User: The target is 6,7-dimethyl-8-ribityllumazine synthase from Gammaproteobacteria.

Target sequence: MNDAPDFKDCFNNIAKKKILIVSTTWNKDLLSPLMDVITKTANDHKVDHEISFCPGSLELAASIIRAKPDQYDGVLAIGLVIRGDTPHFKLVSKQSFQDLASVALEFHSTPLINGVLTVDNKVQAEERINPEKMNKGKEFIESLFQMMSS

Starting minibinder: SNSNKSVLYSAELETKDGIKAKIPQFFVDDPDATDEELEKKALKMLGLKKSEVKDGVKIEKIGFNQ

The predicted pose of the binder on its target:
Amino acid sequence: MNDAPDFKDCFNNIAKKKILIVSTTWNKDLLSPLMDVITKTANDHKVDHEISFCPGSLELAASIIRAKPDQYDGVLAIGLVIRGDTPHFKLVSKQSFQDLASVALEFHSTPLINGVLTVDNKVQAEERINPEKMNKGKEFIESLFQMMSS
Amino acid sequence: SNSNKSVLYSAELETKDGIKAKIPQFFVDDPDATDEELEKKALKMLGLKKSEVKDGVKIEKIGFNQ
């Protein structure tokens, strides 16, 4: 008998709520398994979802604002910044986080999860993304569901 | 991105369980992509199987990147 609460049972009143997922096209092949977990988890919980794309992590905040995030019950920003890919790693990472925090403060009634991964190399990216390892996609979407729960 | 022949689509669907899922804009680099190929791509991106969808995937061509 399984009397222990299923994690799905911990998200009250999220079915039929609507989320916006904005994901980067930069590093999309590496991000694909993470996006698969996110979409599957949204489907498992019967949450309506919209997926939009933008070029890179610096464009996430503006893309969210243009989509009018207050029309959604939750917003998830997804990106991947790898130190070896850009000489501007620190600037991209910092500015992306600052801009997303500004969106979250401006639209404070709509939960926003910052799902931008910042890593030193592709091996670290894959370890964070892999559903059998760190599985950050599940962490991101479940954190969003917790904030959306009533 | 490829400087020629990318076509911009939208995809929208509802599942038999009542989930609404949408991709407002996505590029396909093959201008001759079939409706079946477009449907398969949209379903994969939304994390759904064709058997779960009510009345098919609504796909609309909305532009191209030339």

All structures and binding effects here are computed predictions, with no experimental measurement behind them.

Is the I19V mutant a gain or a loss for binding?

Advisor: A large predicted loss. Binder I19, in the second strand, rests against target N43 and K46. With valine, one carbon smaller, no reliable bound arrangement emerges. The starting design may depend on isoleucine's extra reach, and it remains the template.

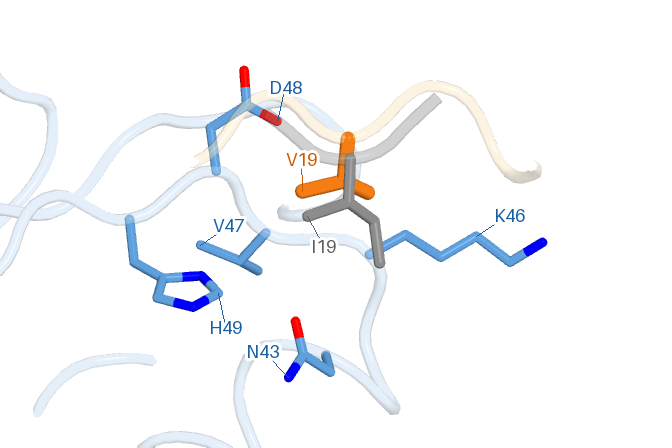
I19V overlaid on the earlier pose, with the old side chain gray, the new one orange, and target N43, K46, V47, D48 and H49 blue. The close-ups each come from a single predicted structure, whose polar contacts are dashed; the text follows the consensus of the predictions, so the two can differ.

User: Evaluate K22G: better binder, worse binder, or equivalent?

Advisor: A worse binder, by prediction. Binder K22 pairs its backbone with target H49 and I51 and lies against E50. The glycine mutant docks differently, with G22 bonding to the backbone of target F53 instead. Glycine is flexible and a poor strand former, which may loosen the original pairing.

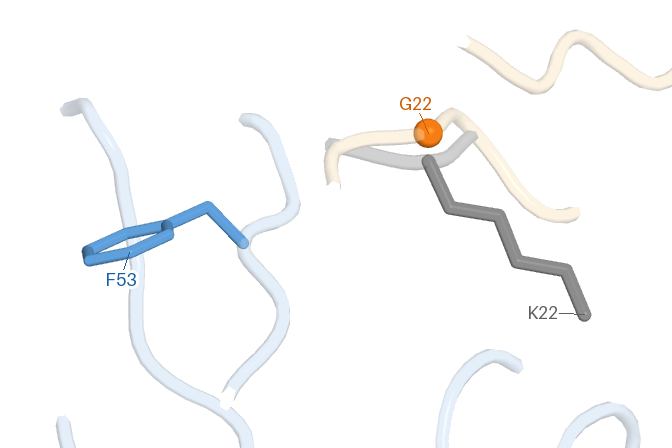
K22G near target F53, with the old binder overlaid on the new pose.

User: Were the binder to carry G47H, how would it fare against the template?

Advisor: It is expected to fare far worse. Binder G47, in the loop after the first helix, hydrogen bonds through its backbone to target N43. Histidine leaves the model without a convincing complex, perhaps because its ring is too bulky so close to the target helix.

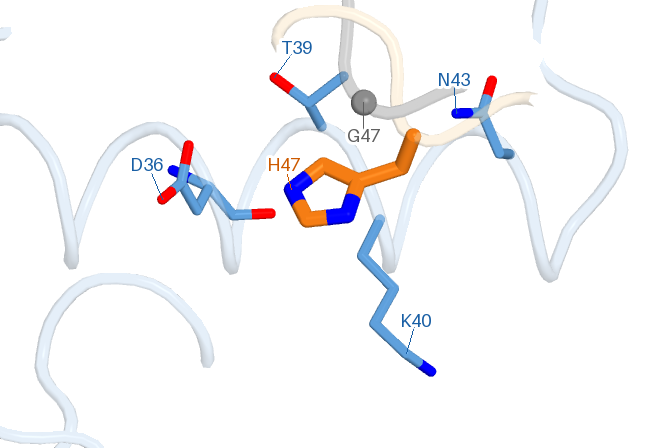
G47H with target D36, T39, K40 and N43.

User: Would you call L48K a stronger or weaker binder?

Advisor: Much weaker, as modelled. Binder L48 sits against target N43. Lysine keeps that contact and adds a hydrogen bond to target H49, while binder I23 comes to rest on target F53. However, the backbone of binder L46 loses its hydrogen bonds to target N43 and H49, which may cost more than the additions repay.

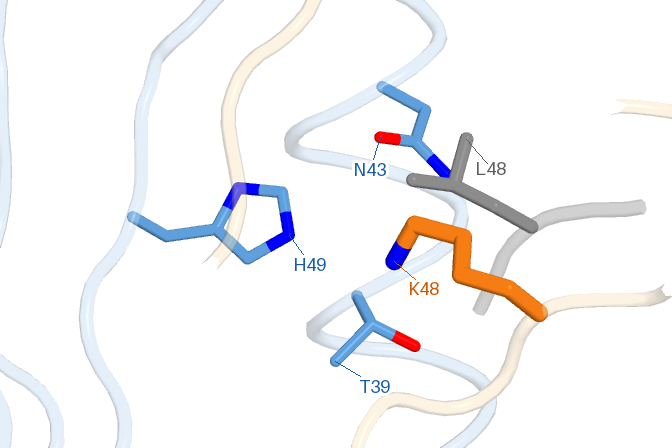
L48K with target T39, N43 and H49.

User: Does D17I push affinity up or down?

Advisor: Predicted affinity goes sharply down. Binder D17 is a loop residue that only grazes target K16 and K46, yet the isoleucine mutant has no dependable pose. Such light contacts don't explain the result, though the aspartate might support the loop's shape or attract those lysines from a distance.

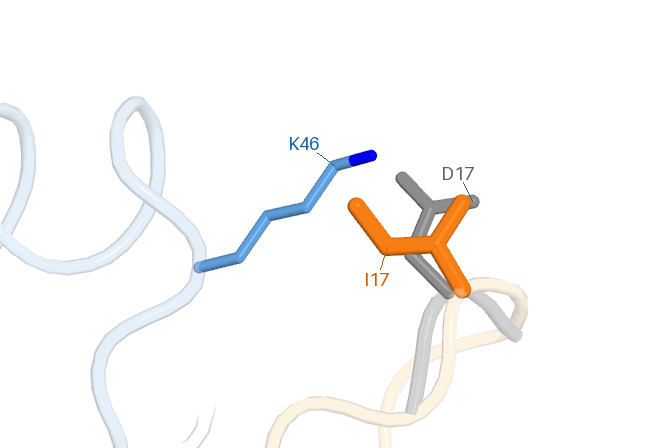
D17I beside target K46.

User: Would Q25N be worth keeping for binding purposes?

Advisor: Yes, computed binding improves with it. Binder Q25, in the loop after the second strand, hardly reaches target F53. Asparagine hydrogen bonds to target S52 and to the backbone of F53. Nearby, binder I23 and F26 settle against target F53, and binder P24 against target S52. The shorter amide seems to draw this stretch closer to the target strand. Q25N joins the template.

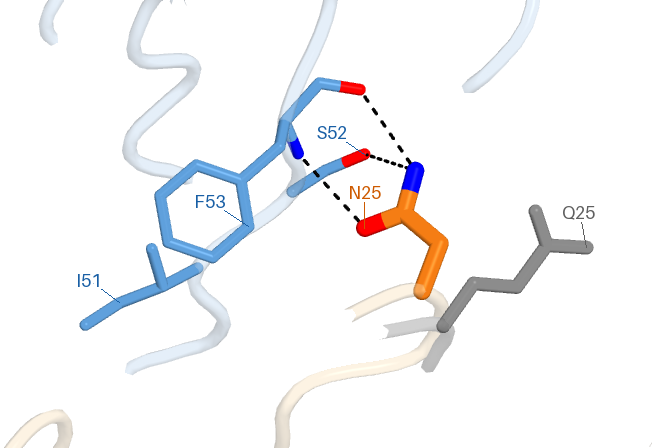
Q25N with target I51, S52 and F53.

User: Is L46T a gain or a loss?

Advisor: A heavy loss, according to the prediction. Binder L46, at the end of the first helix, presses against target I51 and offers its backbone to target N43 and H49. Threonine yields no trustworthy complex. Being shorter, more polar and less suited to a helix, it probably cannot maintain that hydrophobic fit.

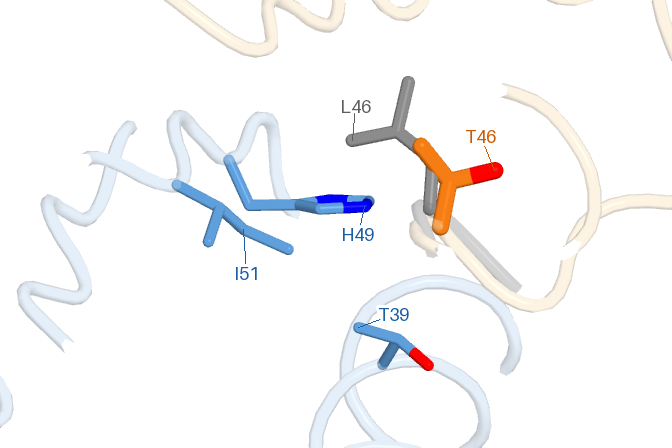
L46T overlaid on the earlier pose, with target T39, H49 and I51.

User: How do you rate I19A: better, worse, or equivalent?

Advisor: Far worse in the model. Alanine removes most of the side chain that binder I19 lays against target N43 and K46, and no credible docking remains. A methyl group is probably too little to cover the nonpolar stem of that lysine.

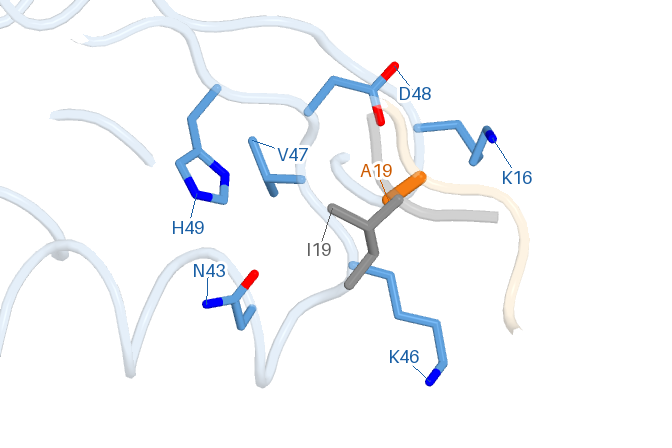
I19A overlaid on the earlier pose, with target K16, N43, K46, V47, D48 and H49.

User: How would a K20P mutant compare with the template?

Advisor: Its predicted binding is much poorer. Binder K20 lies against target D48, hydrogen bonds to it through the backbone, and pairs with the backbone of target H49. With proline, the binder finds no secure placement. Proline lacks a backbone NH and distorts strands, so it plausibly breaks this pairing.

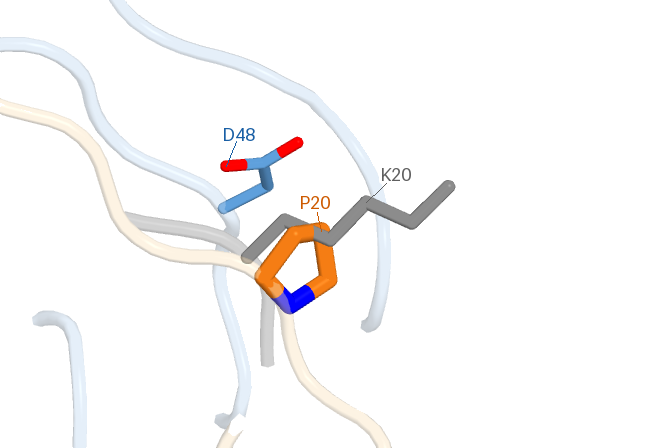
K20P beside target D48.

User: If A21V were made, would the binder be stronger or weaker?

Advisor: Far weaker, the prediction suggests. Binder A21 tucks against target H49, between strand residues whose backbones pair with the target. The valine mutant has no well-defined bound position. Valine usually suits strands, so the likelier trouble is a lack of room for its branched side chain.

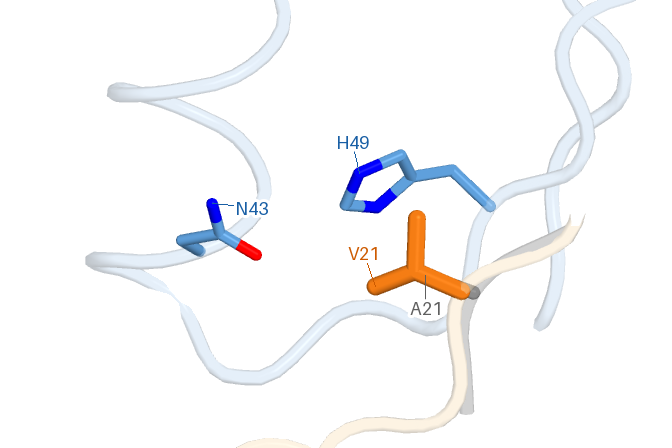
A21V with target N43 and H49.

User: Which way does G47S move affinity?

Advisor: Up, as computed. Serine retains the backbone hydrogen bond that binder G47 makes to target N43, adds a hydrogen bond to target T39, and nestles against T39 and K40. The salt bridge from binder K44 to target D36 disappears, as does the bond from the backbone of binder L46 to target H49. A small hydroxyl side chain seems to fit where histidine does not, and to be worth those losses. The template now carries Q25N+G47S.

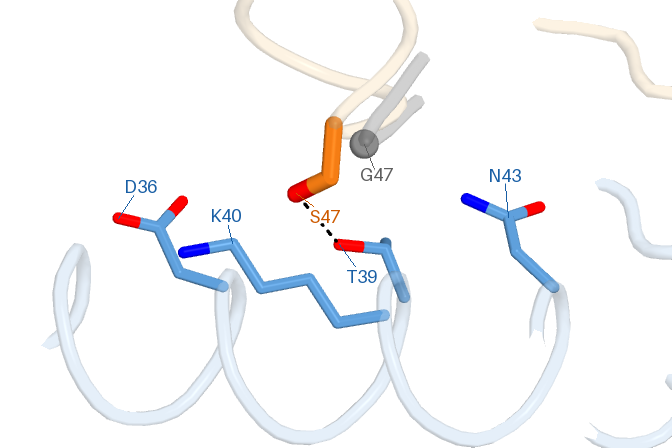
G47S with target D36, T39, K40 and N43.

User: On this template, would I19V be worth adopting?

Advisor: Not especially; predicted binding barely changes. Binder V19 still touches target K46 but no longer N43. Binder S47 gains a hydrogen bond to target D36, while giving up its packing on T39 and its backbone bond to N43. The same replacement is very costly in the starting design, so Q25N+G47S may provide enough support to tolerate it. The template keeps I19.

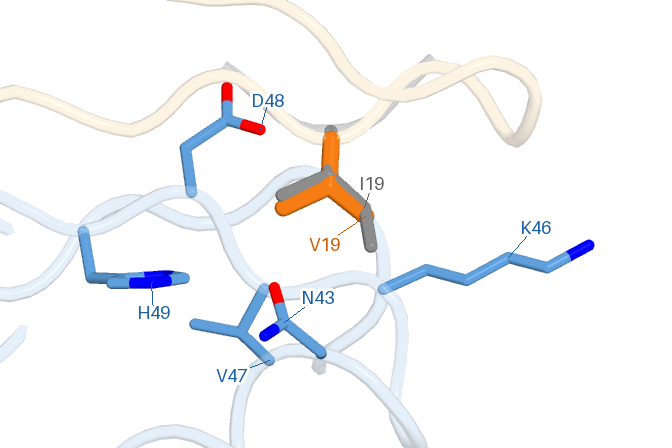
I19V with target N43, K46, V47, D48 and H49.

User: Do you expect a gain or a loss from I23K?

Advisor: A major predicted loss. Binder I23, in the second strand, lies across target I51 and F53. With lysine, the model cannot place the binder with any certainty. A charged group is probably a poor partner for this hydrophobic patch.

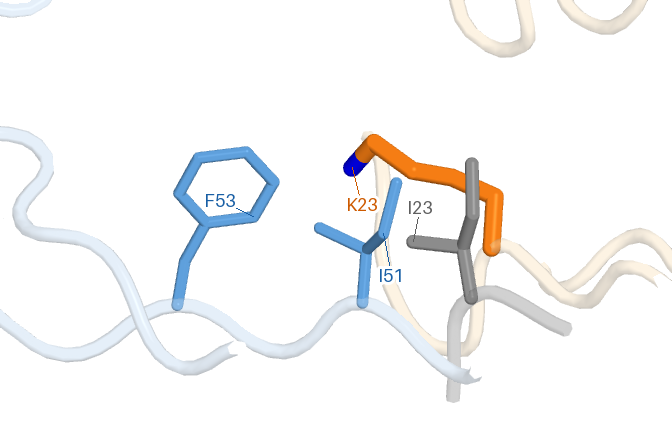
I23K with target I51 and F53.

User: Is L48F a better, worse or equivalent binder?

Advisor: Worse, by computation. Phenylalanine keeps the contact of binder L48 with target N43 and also reaches H49, but binder S47 pulls away from target K40. As with lysine here, a new contact comes with a neighbor's loss, suggesting that longer side chains disturb how this loop sits.

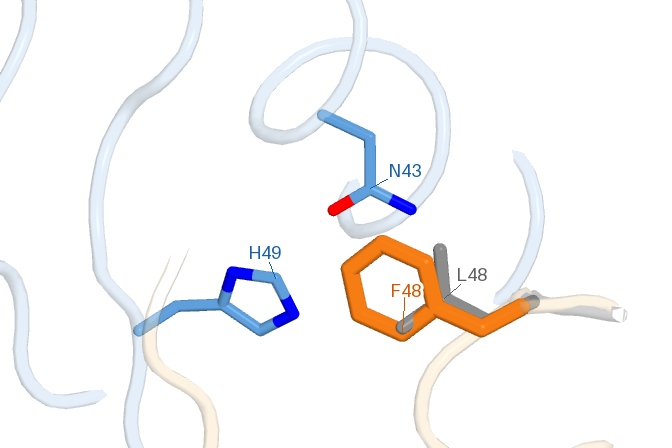
L48F with target N43 and H49.

User: With P24H, how would the binder fare relative to the template?

Advisor: It is predicted to fare better. Binder P24, just past the second strand, rests on target E50 and S52. Histidine preserves those contacts, hydrogen bonds to E50, and pairs its backbone with target I51. Replacing proline frees a backbone NH, which likely extends the strand pairing, while the ring gives the glutamate a polar partner. P24H enters the template.

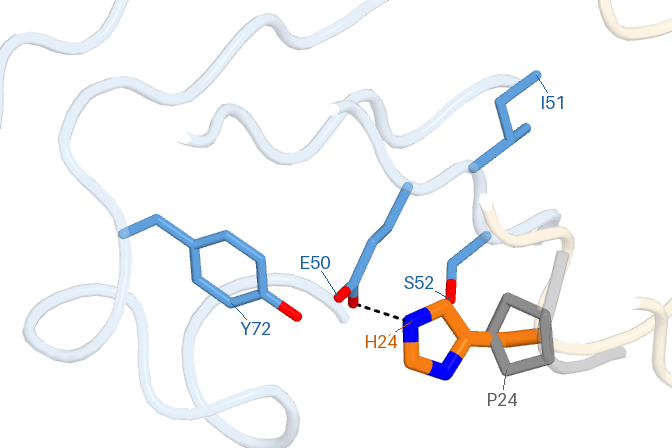
P24H with target E50, I51, S52 and Y72.

User: Would S47D make a stronger or weaker binder?

Advisor: Weaker, as predicted. In this template, binder S47 hydrogen bonds to target T39 and the backbone of D36, packs against T39 and K40, and bonds through its own backbone to N43. Aspartate retains only the packing on K40. It is larger, cannot donate a hydrogen bond as the hydroxyl does, and may be repelled by target D36. Serine stays.

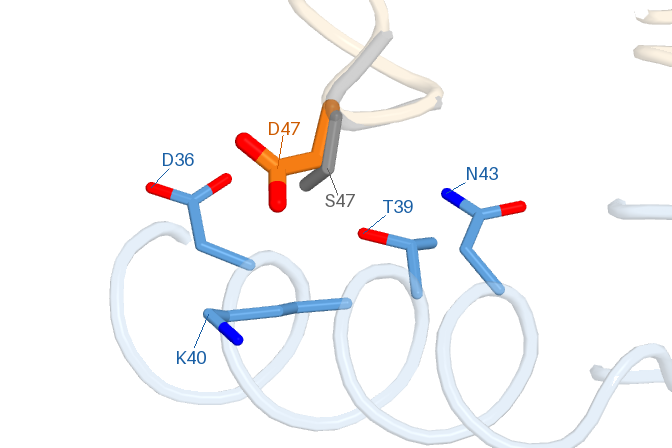
S47D with target D36, T39, K40 and N43.

User: Which design is best overall, and what does this target want from a binder?

Advisor: The best carries P24H+Q25N+G47S. It is predicted to bind far better than the start, with a confidently modelled interface.

Final sequence: SNSNKSVLYSAELETKDGIKAKIHNFFVDDPDATDEELEKKALKMLSLKKSEVKDGVKIEKIGFNQ

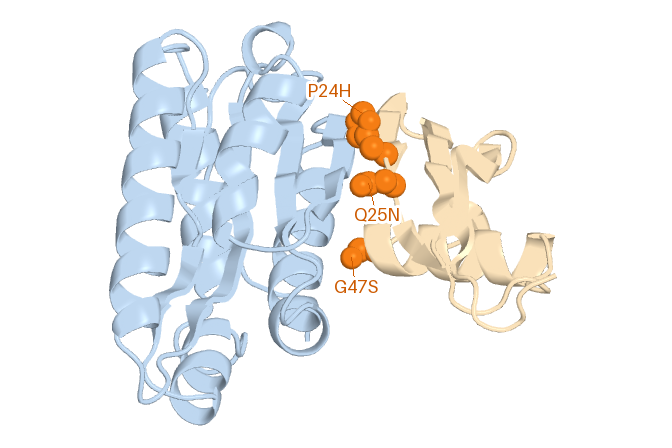
The final complex, with the target pale blue, the binder pale orange, and side chains that differ from the start as orange spheres.

The predictions favor a binder strand that pairs with the target strand running from D48 to F53. Binder K20, K22 and H24 supply the backbone hydrogen bonds, so avoid proline at 20 and 24 and glycine at 22. Keep binder A21 small against target H49. Just beyond the strand, histidine at 24 suits target E50, and the short amide of N25 reaches the backbone of target F53.

They also favor hydrophobic cover for target I51 and F53, provided by binder I23, M45 and L46; lysine at 23 and threonine at 46 fare badly. Binder 19 needs some bulk against target K46: isoleucine is the safest choice, valine depends on the rest of the design, and alanine is disfavored. Binder D17 is better kept than made isoleucine, despite its light contact.

Against the target helix, from D36 to N43, the predictions prefer a small, neutral hydrogen bond donor at binder 47, with serine ahead of glycine, aspartate and histidine. Beside it, leucine at 48 is favored over lysine or phenylalanine, whose extra reach appears to cost neighboring contacts.